# Side-chain swaps in a minibinder for ribosomal protein uS8

The target was the bacterial small ribosomal subunit protein uS8.

Target sequence: MAHTDPIADMLTRIRNGAQRKKTSISFPASKLKLDVVRLLKEHGFVSSYEITEQDKKHTVTISLAMDGKRPVINGLDRISKPGQRSYVAVDELKHYRKRNHLTIISTSSGVMSTFQAIQNKTGGELICTIW

Starting binder sequence: DELLRRELKKAAREEPELGGFIYRRGNAIIQDLLKERDRLGNEEMVERAEREMYEFLRREGESEESARRVGRLIRRAFEEYLRRTQ

Backbone model:
């Protein structure tokens, strides 16, 4: 069976929705996606989100934070993908921290910003970056 | 809405290296607090905004001094917004 990248799919939907100046975007729920959405909300890229269920399927709908008519998100990139994971040790994380950017990493202690991972002294898999 | 964005952009320009955090997180904090406006007084809202921004920046690794300074910037932006919209 061919590999799929649900995170890339989510990021593509968000990117396309932002380019079309949509205020909301929906996609199938998963734990990793919800963890990413939580960080997007904490960092002010998403204003709200909700989870709905129909026929045992869970859908996440996010509302993009807006600056006037356009979303606050300027860009987002997928870093790690199923066929090419990007693992980073804690001592290398400083190269991925940028102020005003959110870089998301999946660690054994959970999904967090790269800066939170530096403070927790844990490495992990770089997921994406948003600005 | 437009007035709040202007005040937050002014705050962001005072701390350019944290400008994205100031604008994006500051707006999120203030919008959530405004949903509680009928329940919260203005002073409580601005105090919470200051504290929440401070705590966010500390979690993101900013120094205590920097987090306090930016927290005060967010408070002042929110105070000006409330003053002009009442």
């Amino acid at each position: 069976m061919a590999h799929t990248d649900p995170i890339a799919d989510m990021l593509t939907r968000i990117r396309n929705g932002a380019q079309r100046k949509k205020t909301s975007i929906s996609f199938p729920a998963s734990k990793l996606k919800l963890d990413v959405v939580r960080l997007l909300k904490e960092h002010g890229f998403v204003s709200s989100y909700e989870i709905t269920e129909q026929d045992k399927k869970h859908t996440v709908t996010i509302s993009l934070a807006m600056d006037g008519k356009r979303p606050v998100i300027n860009g987002l990139d997928r870093i790690s993908k199923p066929g090419q994971r990007s693992y980073v040790a804690v001592d290398e994380l400083k190269h991925y921290r940028k102020r005003n950017h959110l870089t998301i990493i999946s660690t054994s202690s959970g999904v967090m910003s790269t800066f939170q991972a530096i403070q927790n002294k844990t490495g992990g898999e770089l997921i994406c970056t948003i600005w | 809405d437009e007035l709040l964005r202007r005040e937050l952009k002014k705050a962001a320009r005072e701390e350019p290296e944290l400008g994205g955090f100031i604008y994006r997180r500051g707006n999120a904090i203030i919008q959530d607090l405004l949903k509680e406006r009928d329940r919260l007084g203005n002073e409580e809202m601005v105090e919470r905004a200051e504290r929440e921004m401070y705590e966010f920046l500390r979690r993101e690794g900013e120094s205590e001094e920097s987090a306090r300074r930016v927290g005060r910037l967010i408070r002042r932006a929110f105070e000006e917004y409330l003053r002009r919209t009442q």

All structures were predicted, and every change in binding was computed from them rather than measured.

## E17Q

E17Q, in a binder loop, ranked about level with the starting sequence, which remained the baseline. The swap removed a negative charge while keeping the side chain's size. Neither version could be placed reliably on the target, so there were no contacts to compare.

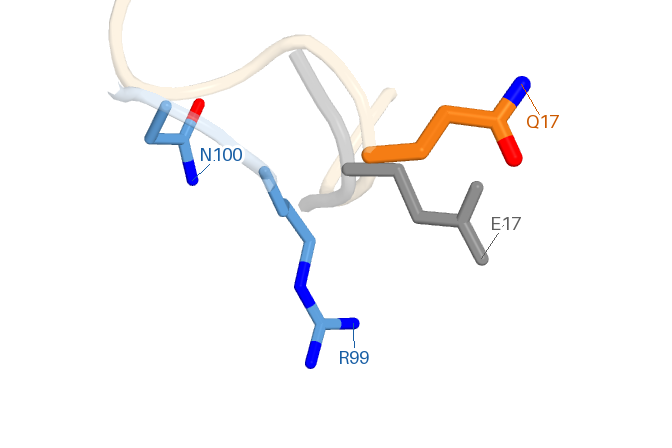
E17Q near target Arg99 and Asn100, with the old side chain in gray, the new one in orange and target residues in blue. Here and below, any dashes link polar atoms that lie close in one sampled model; only those that persist from model to model count as bonds in the text.

## E60D

Shortening an acidic side chain in the binder's third helix with E60D gave a design that ranked lower, and Glu60 was kept. The binding mode was uncertain before and after, so contacts could not explain the drop.

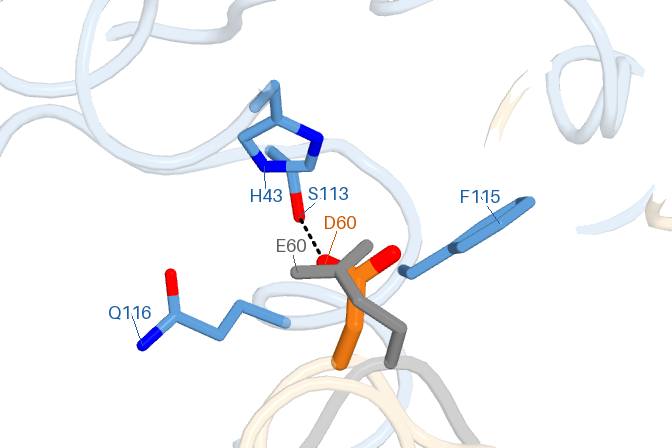
E60D with target His43, Ser113, Phe115 and Gln116.

## Y23F

With Y23F in its second helix, the design was expected to be a much stronger binder. A well-defined complex appeared for the first time, with binder Phe23 resting against target Asp67 and Val72. The swap removed only a hydroxyl, which may have been hard to accommodate beside the nonpolar valine. This design became the baseline.

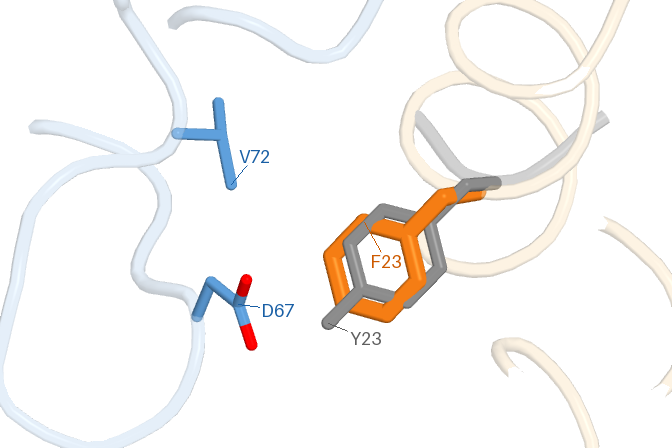
Y23F beside target Asp67 and Val72.

## R24V

R24V, at the next position along the helix, ranked far lower. Binder Arg24 had lain against target Gly44, Phe45 and Val72 and hydrogen-bonded to the backbone of target Asn100. With valine, the binder no longer had a reliable placement. A short, branched side chain probably could not span this patch, and it offered no hydrogen-bond donor. Arg24 stayed.

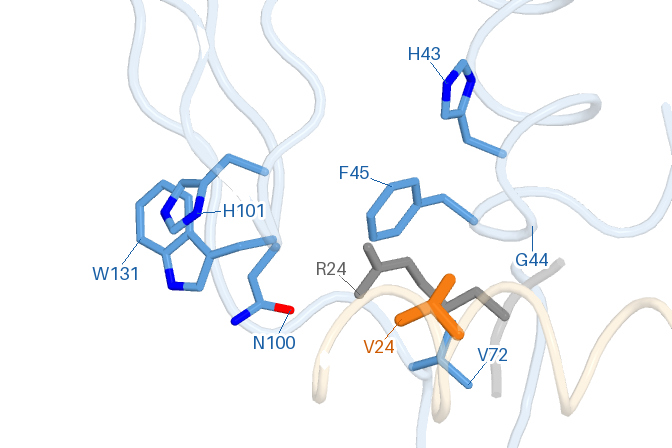
R24V among target His43, Gly44, Phe45, Val72, Asn100, His101 and Trp131.

## F21Y

The design carrying F21Y, also in the second helix, ranked higher and became the baseline. Binder Phe21 had touched target Asn100 and hydrogen-bonded to it through its own backbone. Tyr21 kept those interactions, added contact with target Arg99 and formed a hydrogen bond to the Asn100 backbone. Elsewhere, the backbone of binder Arg58 gained a bond to target Gln119. A hydroxyl seemed useful here because the target loop offered it a polar partner.

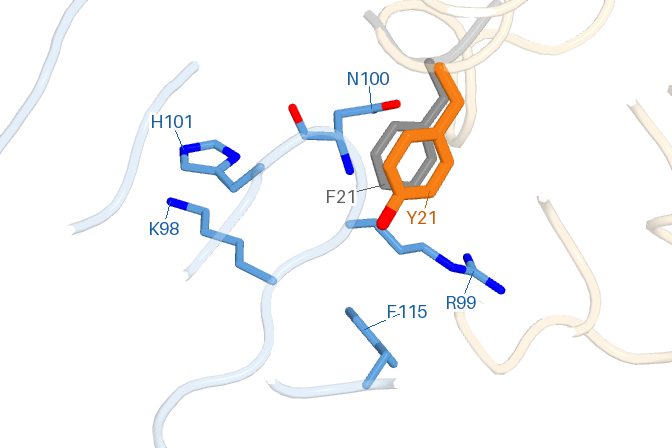
F21Y with target Lys98, Arg99, Asn100, His101 and Phe115.

## R5A+L18D+E60Y

Together, R5A+L18D+E60Y ranked far lower and were discarded. In the baseline, Arg5 in the binder's first helix had met target Gly68 and formed a salt bridge with Asp67. Binder loop residue Leu18 had leaned on target Arg99, while binder Glu60 had touched target His43 and hydrogen-bonded to Ser113. The variant had no dependable binding mode, and since each swap altered an interface residue, none could be singled out.

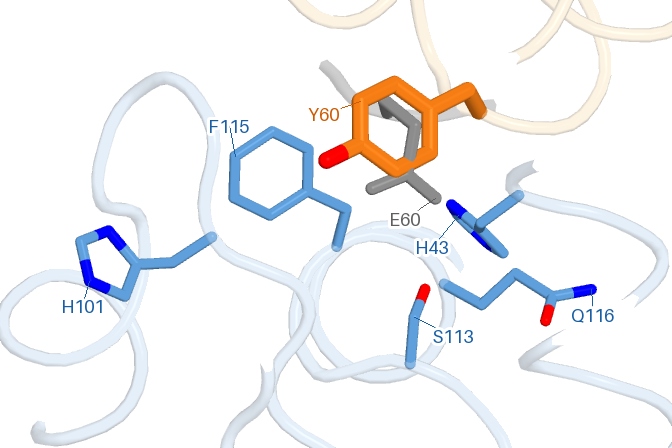
E60Y with target His43, His101, Ser113, Phe115 and Gln116.

## E17S

E17S left the ranking essentially unchanged and was not adopted. Binder Glu17 had formed a salt bridge with target Arg99 and used its backbone to hydrogen-bond to target Asn100. Serine kept only the backbone bond, suggesting that this salt bridge contributed little on balance.

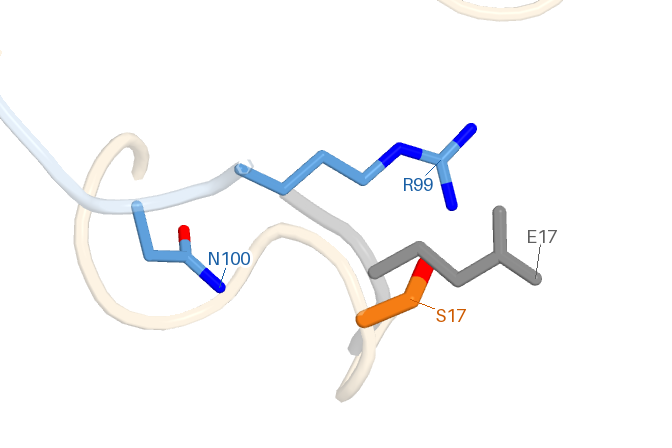
E17S beside target Arg99 and Asn100.

## G20N

G20N, early in the second helix, was expected to make a weaker binder, so Gly20 stayed. Binder Asn20 preserved the glycine's backbone hydrogen bond to target Asn100 and added close contact with that residue, while binder Arg24 gained a bond to the backbone of target His43. These gains did not explain the result, although a side chain may have crowded a spot where the binder's backbone ran close to the target.

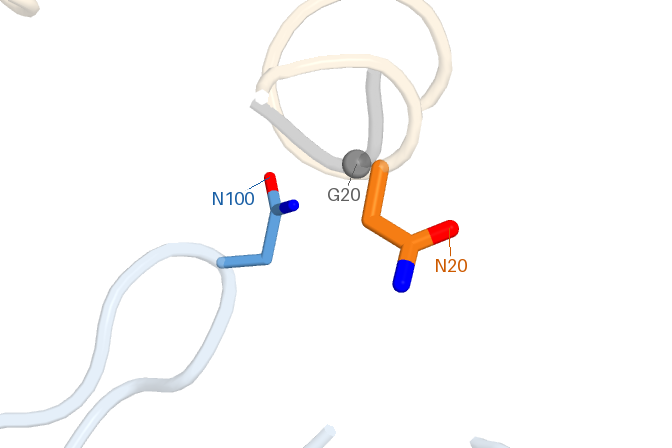
G20N next to target Asn100.

## E17S+Q31N+R84Q

The combination E17S+Q31N+R84Q ranked higher, and all three swaps entered the baseline. Binder Ser17 again gave up the salt bridge to target Arg99 and kept its backbone bond to Asn100. Binder positions 31 and 84, in the second and fourth helices, made no lasting contact with the target before or after. E17S alone had been neutral, so the other swaps or the combination presumably mattered, but the contacts did not show how.

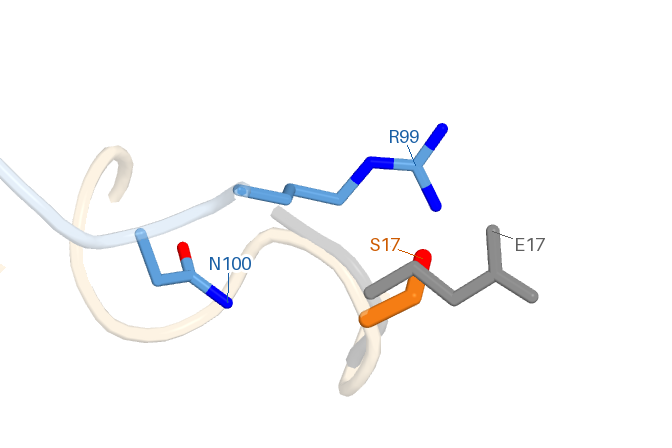
The E17S swap of this design, with target Arg99 and Asn100.

## Y21F

Restoring phenylalanine with Y21F produced a design that ranked far lower. The binder's ring still lay against target Arg99 and Asn100, and its backbone still bonded to Asn100, but the hydrogen bond to the Asn100 backbone disappeared. Binder Arg59 also lost its backbone bond to target Gln119. Taken with the earlier gain from F21Y, this pointed to the hydroxyl as the valuable feature, and Tyr21 was retained.

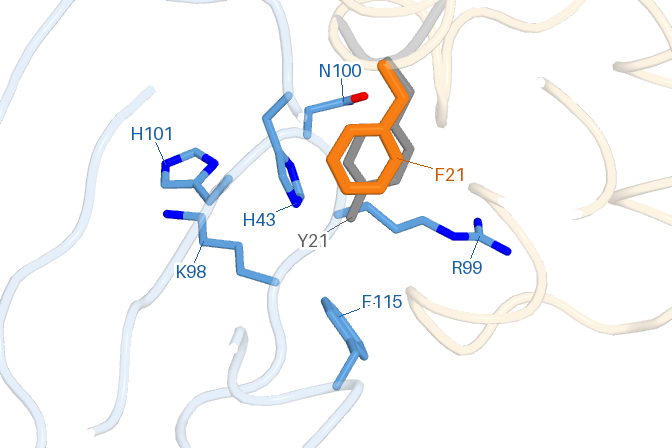
Y21F among target His43, Lys98, Arg99, Asn100, His101 and Phe115.

## E62W

A much weaker binder was expected from E62W, in the loop after the third helix. Binder Glu62 had formed a salt bridge with target Arg99, and with tryptophan no convincing complex emerged. The lost charge pairing, the added bulk or both could have been responsible. The baseline kept Glu62.

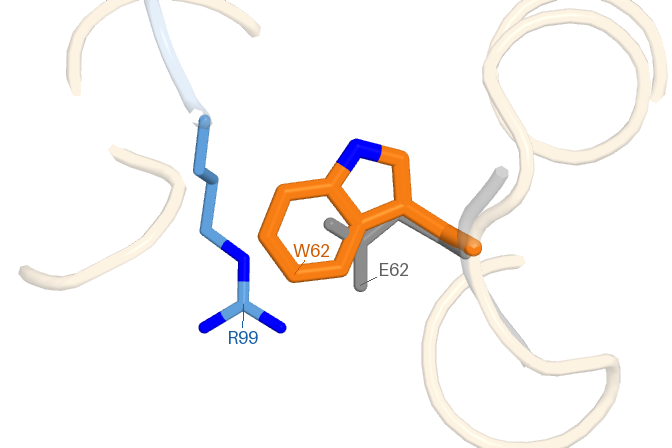
E62W near target Arg99, with the variant overlaid on the earlier design's pose.

## L18R

L18R ranked far lower and was dropped. Where binder Leu18 had rested against target Arg99, the new arginine brought one positive charge close to another. Binder Tyr21 also lost its packing against target Arg99 and Asn100 and its bond to the Asn100 backbone. Repulsion probably unsettled this part of the interface, whereas leucine could sit beside the arginine without that cost.

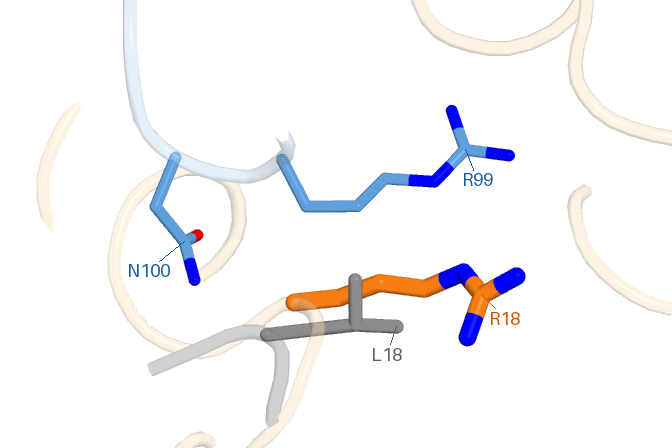
L18R beside target Arg99 and Asn100.

## F23I+R25Y+E60Q

The design with F23I+R25Y+E60Q ranked far lower, leaving the baseline unchanged. Binder Ile23 only grazed target Asp67 and lacked the phenylalanine's contact with Val72. Binder Arg25 had lain along target Glu42 and bonded to its backbone, whereas Tyr25 met target His43. Binder Gln60 lost the glutamate's bond to target Ser113 and merely brushed His43, Arg97 and Phe115.

Salt bridges from binder Lys9 to target Asp67 and from binder Asp32 to target Lys41 also vanished. New bonds to the target backbone at His43 and Met66 apparently did not compensate, and the loss could not be assigned to any single swap.

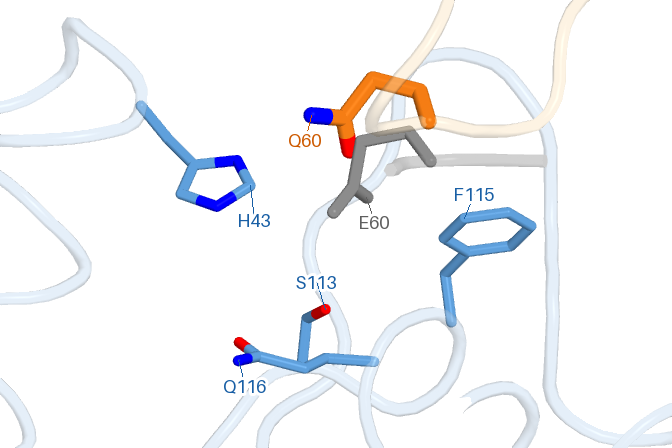
E60Q with target His43, Ser113, Phe115 and Gln116.

## S17G+L18A+E62D

Trimming loop side chains with S17G+L18A+E62D was expected to give a much weaker binder, and none was carried forward. Binder Gly17 lost the backbone bond to target Asn100, and Ala18 made only glancing contact where leucine had met target Arg99. Binder Asp62 preserved the salt bridge to Arg99, but binder Tyr21 lost its packing against Asn100 and its bond to that residue's backbone. A looser fit around this target loop was a plausible cause, though the swaps were not tested separately.

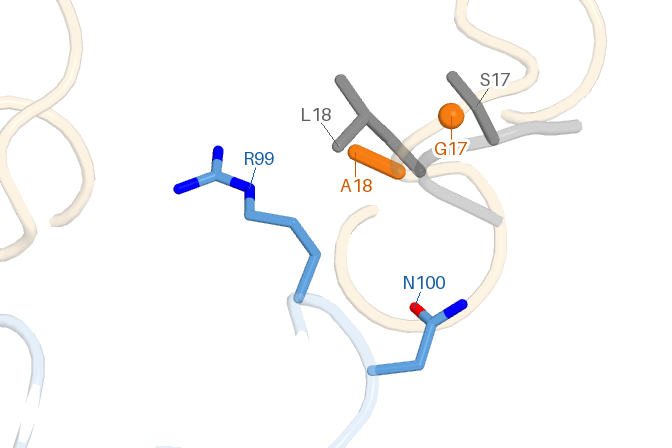
L18A and S17G near target Arg99 and Asn100.

## F56L

F56L, in the third helix, ranked far lower. Binder Phe56 had sat against target His43, while leucine made no persistent contact. Binder Arg24 and Arg25 picked up interactions with His43, but binder Tyr21 and Arg24 both lost their bonds to the backbone of target Asn100. The aromatic ring may therefore have helped position the wider interface as well as covering the histidine. Phe56 was kept.

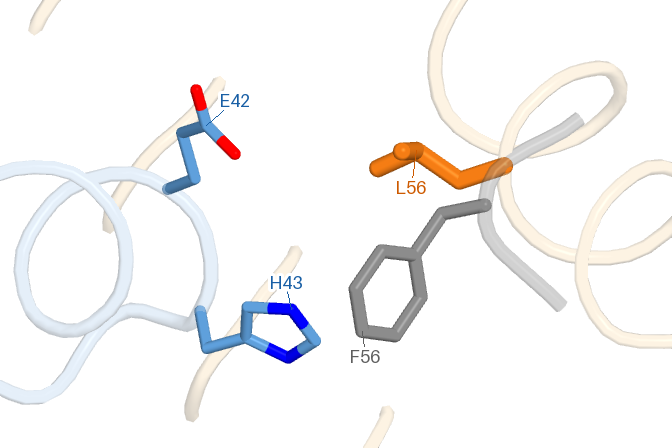
F56L beside target Glu42 and His43.

## A28H

With A28H in the second helix, the design ranked lower and was set aside. Binder Ala28 had only skimmed target Lys41 and Gly44. Histidine pressed against Lys41, but that lysine's salt bridge with binder Asp32 was lost. So were the salt bridge from binder Arg59 to target Glu42 and the backbone bond from binder Arg58 to target Gln119. The larger side chain seemed to displace better interactions than it supplied.

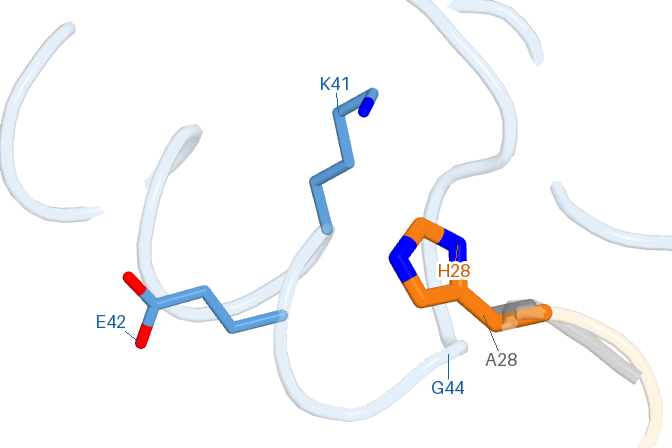
A28H with target Lys41, Glu42 and Gly44.

## R24W

R24W ranked about the same as the baseline, which kept Arg24. Binder Trp24 preserved the bond to the backbone of target Asn100 and the contact with Phe45, while exchanging target Gly44 and Val72 for His43, His101 and Leu102. The binder shifted, and its Arg5 and Lys9 lost their salt bridges to target Asp67 and met target Ala65 and Val72, respectively. Set beside R24V, this suggested that reach and a hydrogen-bond donor mattered more here than positive charge.

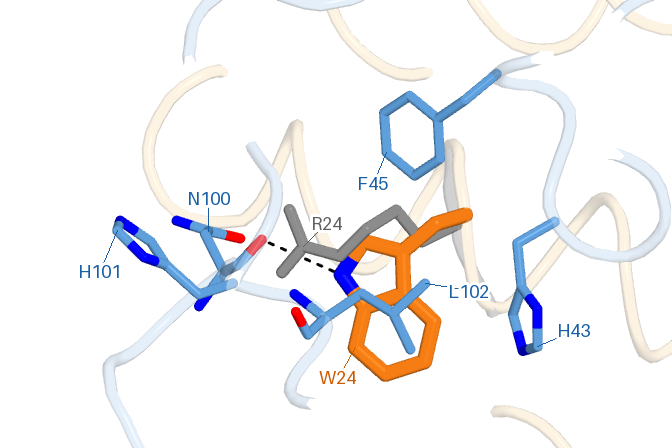
R24W with target His43, Phe45, Asn100, His101 and Leu102, with the old binder overlaid on the new pose.

## R25F

The R25F design was expected to be a much weaker binder and was not kept. Phenylalanine could not reproduce the hydrogen bond from binder Arg25 to the backbone of target Glu42, and it scarcely reached that residue. Binder Arg59 lost its salt bridge to Glu42 too, although binder Arg24 gained interactions with target His43. This acidic spot appeared to suit a long, polar side chain better than a nonpolar ring.

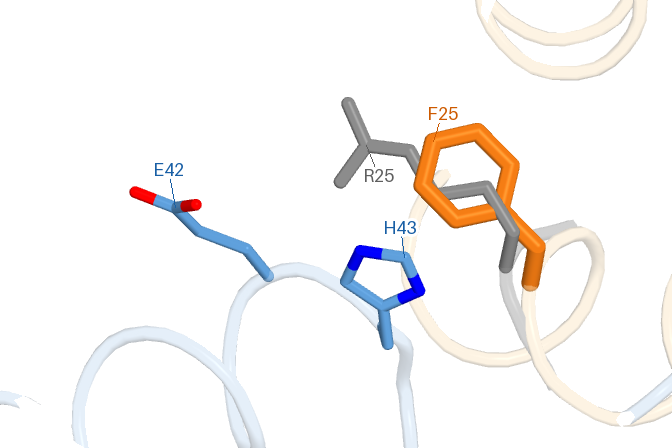
R25F near target Glu42 and His43.

## R24M+R25N+E62K

R24M+R25N+E62K ranked far lower and was rejected. The binder lost its defined placement, along with the arginines that had bonded to the target backbone at Asn100 and Glu42. At binder position 62, a positive lysine replaced the glutamate that had paired with target Arg99. Any of these changes could have contributed.

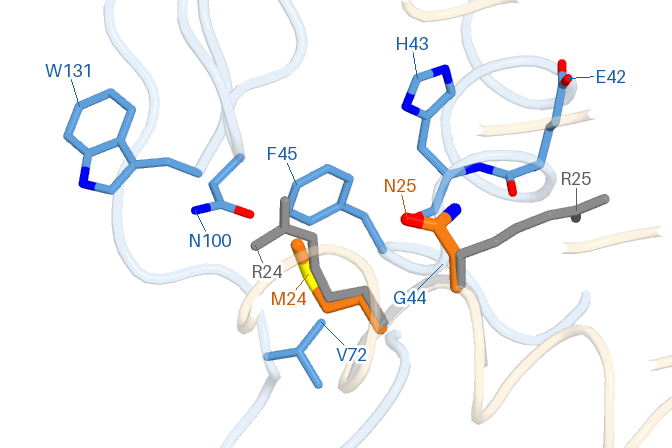
R24M and R25N overlaid on the earlier design's pose, with target Glu42, His43, Gly44, Phe45, Val72, Asn100 and Trp131.

## E17S+F21Y+Y23F+Q31N+R84Q

The best design overall carried E17S+F21Y+Y23F+Q31N+R84Q. It ranked far higher than the starting sequence, and its interface was predicted with confidence.

Final binder sequence: DELLRRELKKAAREEPSLGGYIFRRGNAIINDLLKERDRLGNEEMVERAEREMYEFLRREGESEESARRVGRLIRRAFEEYLRQTQ

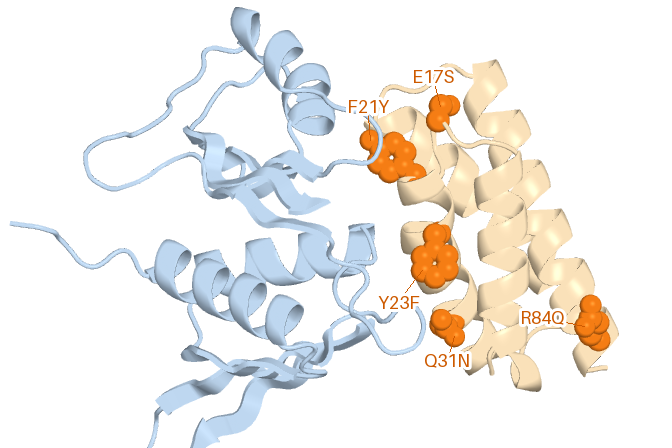
The whole final complex, with the target in pale blue, the binder in pale orange and side chains that differ from the start as orange spheres.

## What the predictions favored against uS8

The binder's second helix carried the center of the interface. The predictions favored tyrosine at 21, bonding to the backbone of target Asn100, and phenylalanine at 23, against target Asp67 and Val72. Binder position 24 suited a large hydrogen-bond donor, either arginine or tryptophan, and position 25 suited arginine facing target Glu42.

Around that center, the favored binder met target His43 with Phe56 and Glu60, the latter also bonding to target Ser113. It flanked target Arg99 with nonpolar Leu18 and acidic Glu62, while its position 17 did not need a charge. Binder Arg5, Lys9, Asp32 and Arg59 supplied further salt bridges, though none was tested alone.

The predictions argued against enlarging binder Gly20 or Ala28, shrinking the side chains at 24, 56 or 60, putting a positive charge at 18, or placing an aromatic ring at 25 or 62. Above all, they favored preserving the hydrogen bonds to the target's backbone at Asn100 and Glu42, whose loss was not offset by new contacts nearby.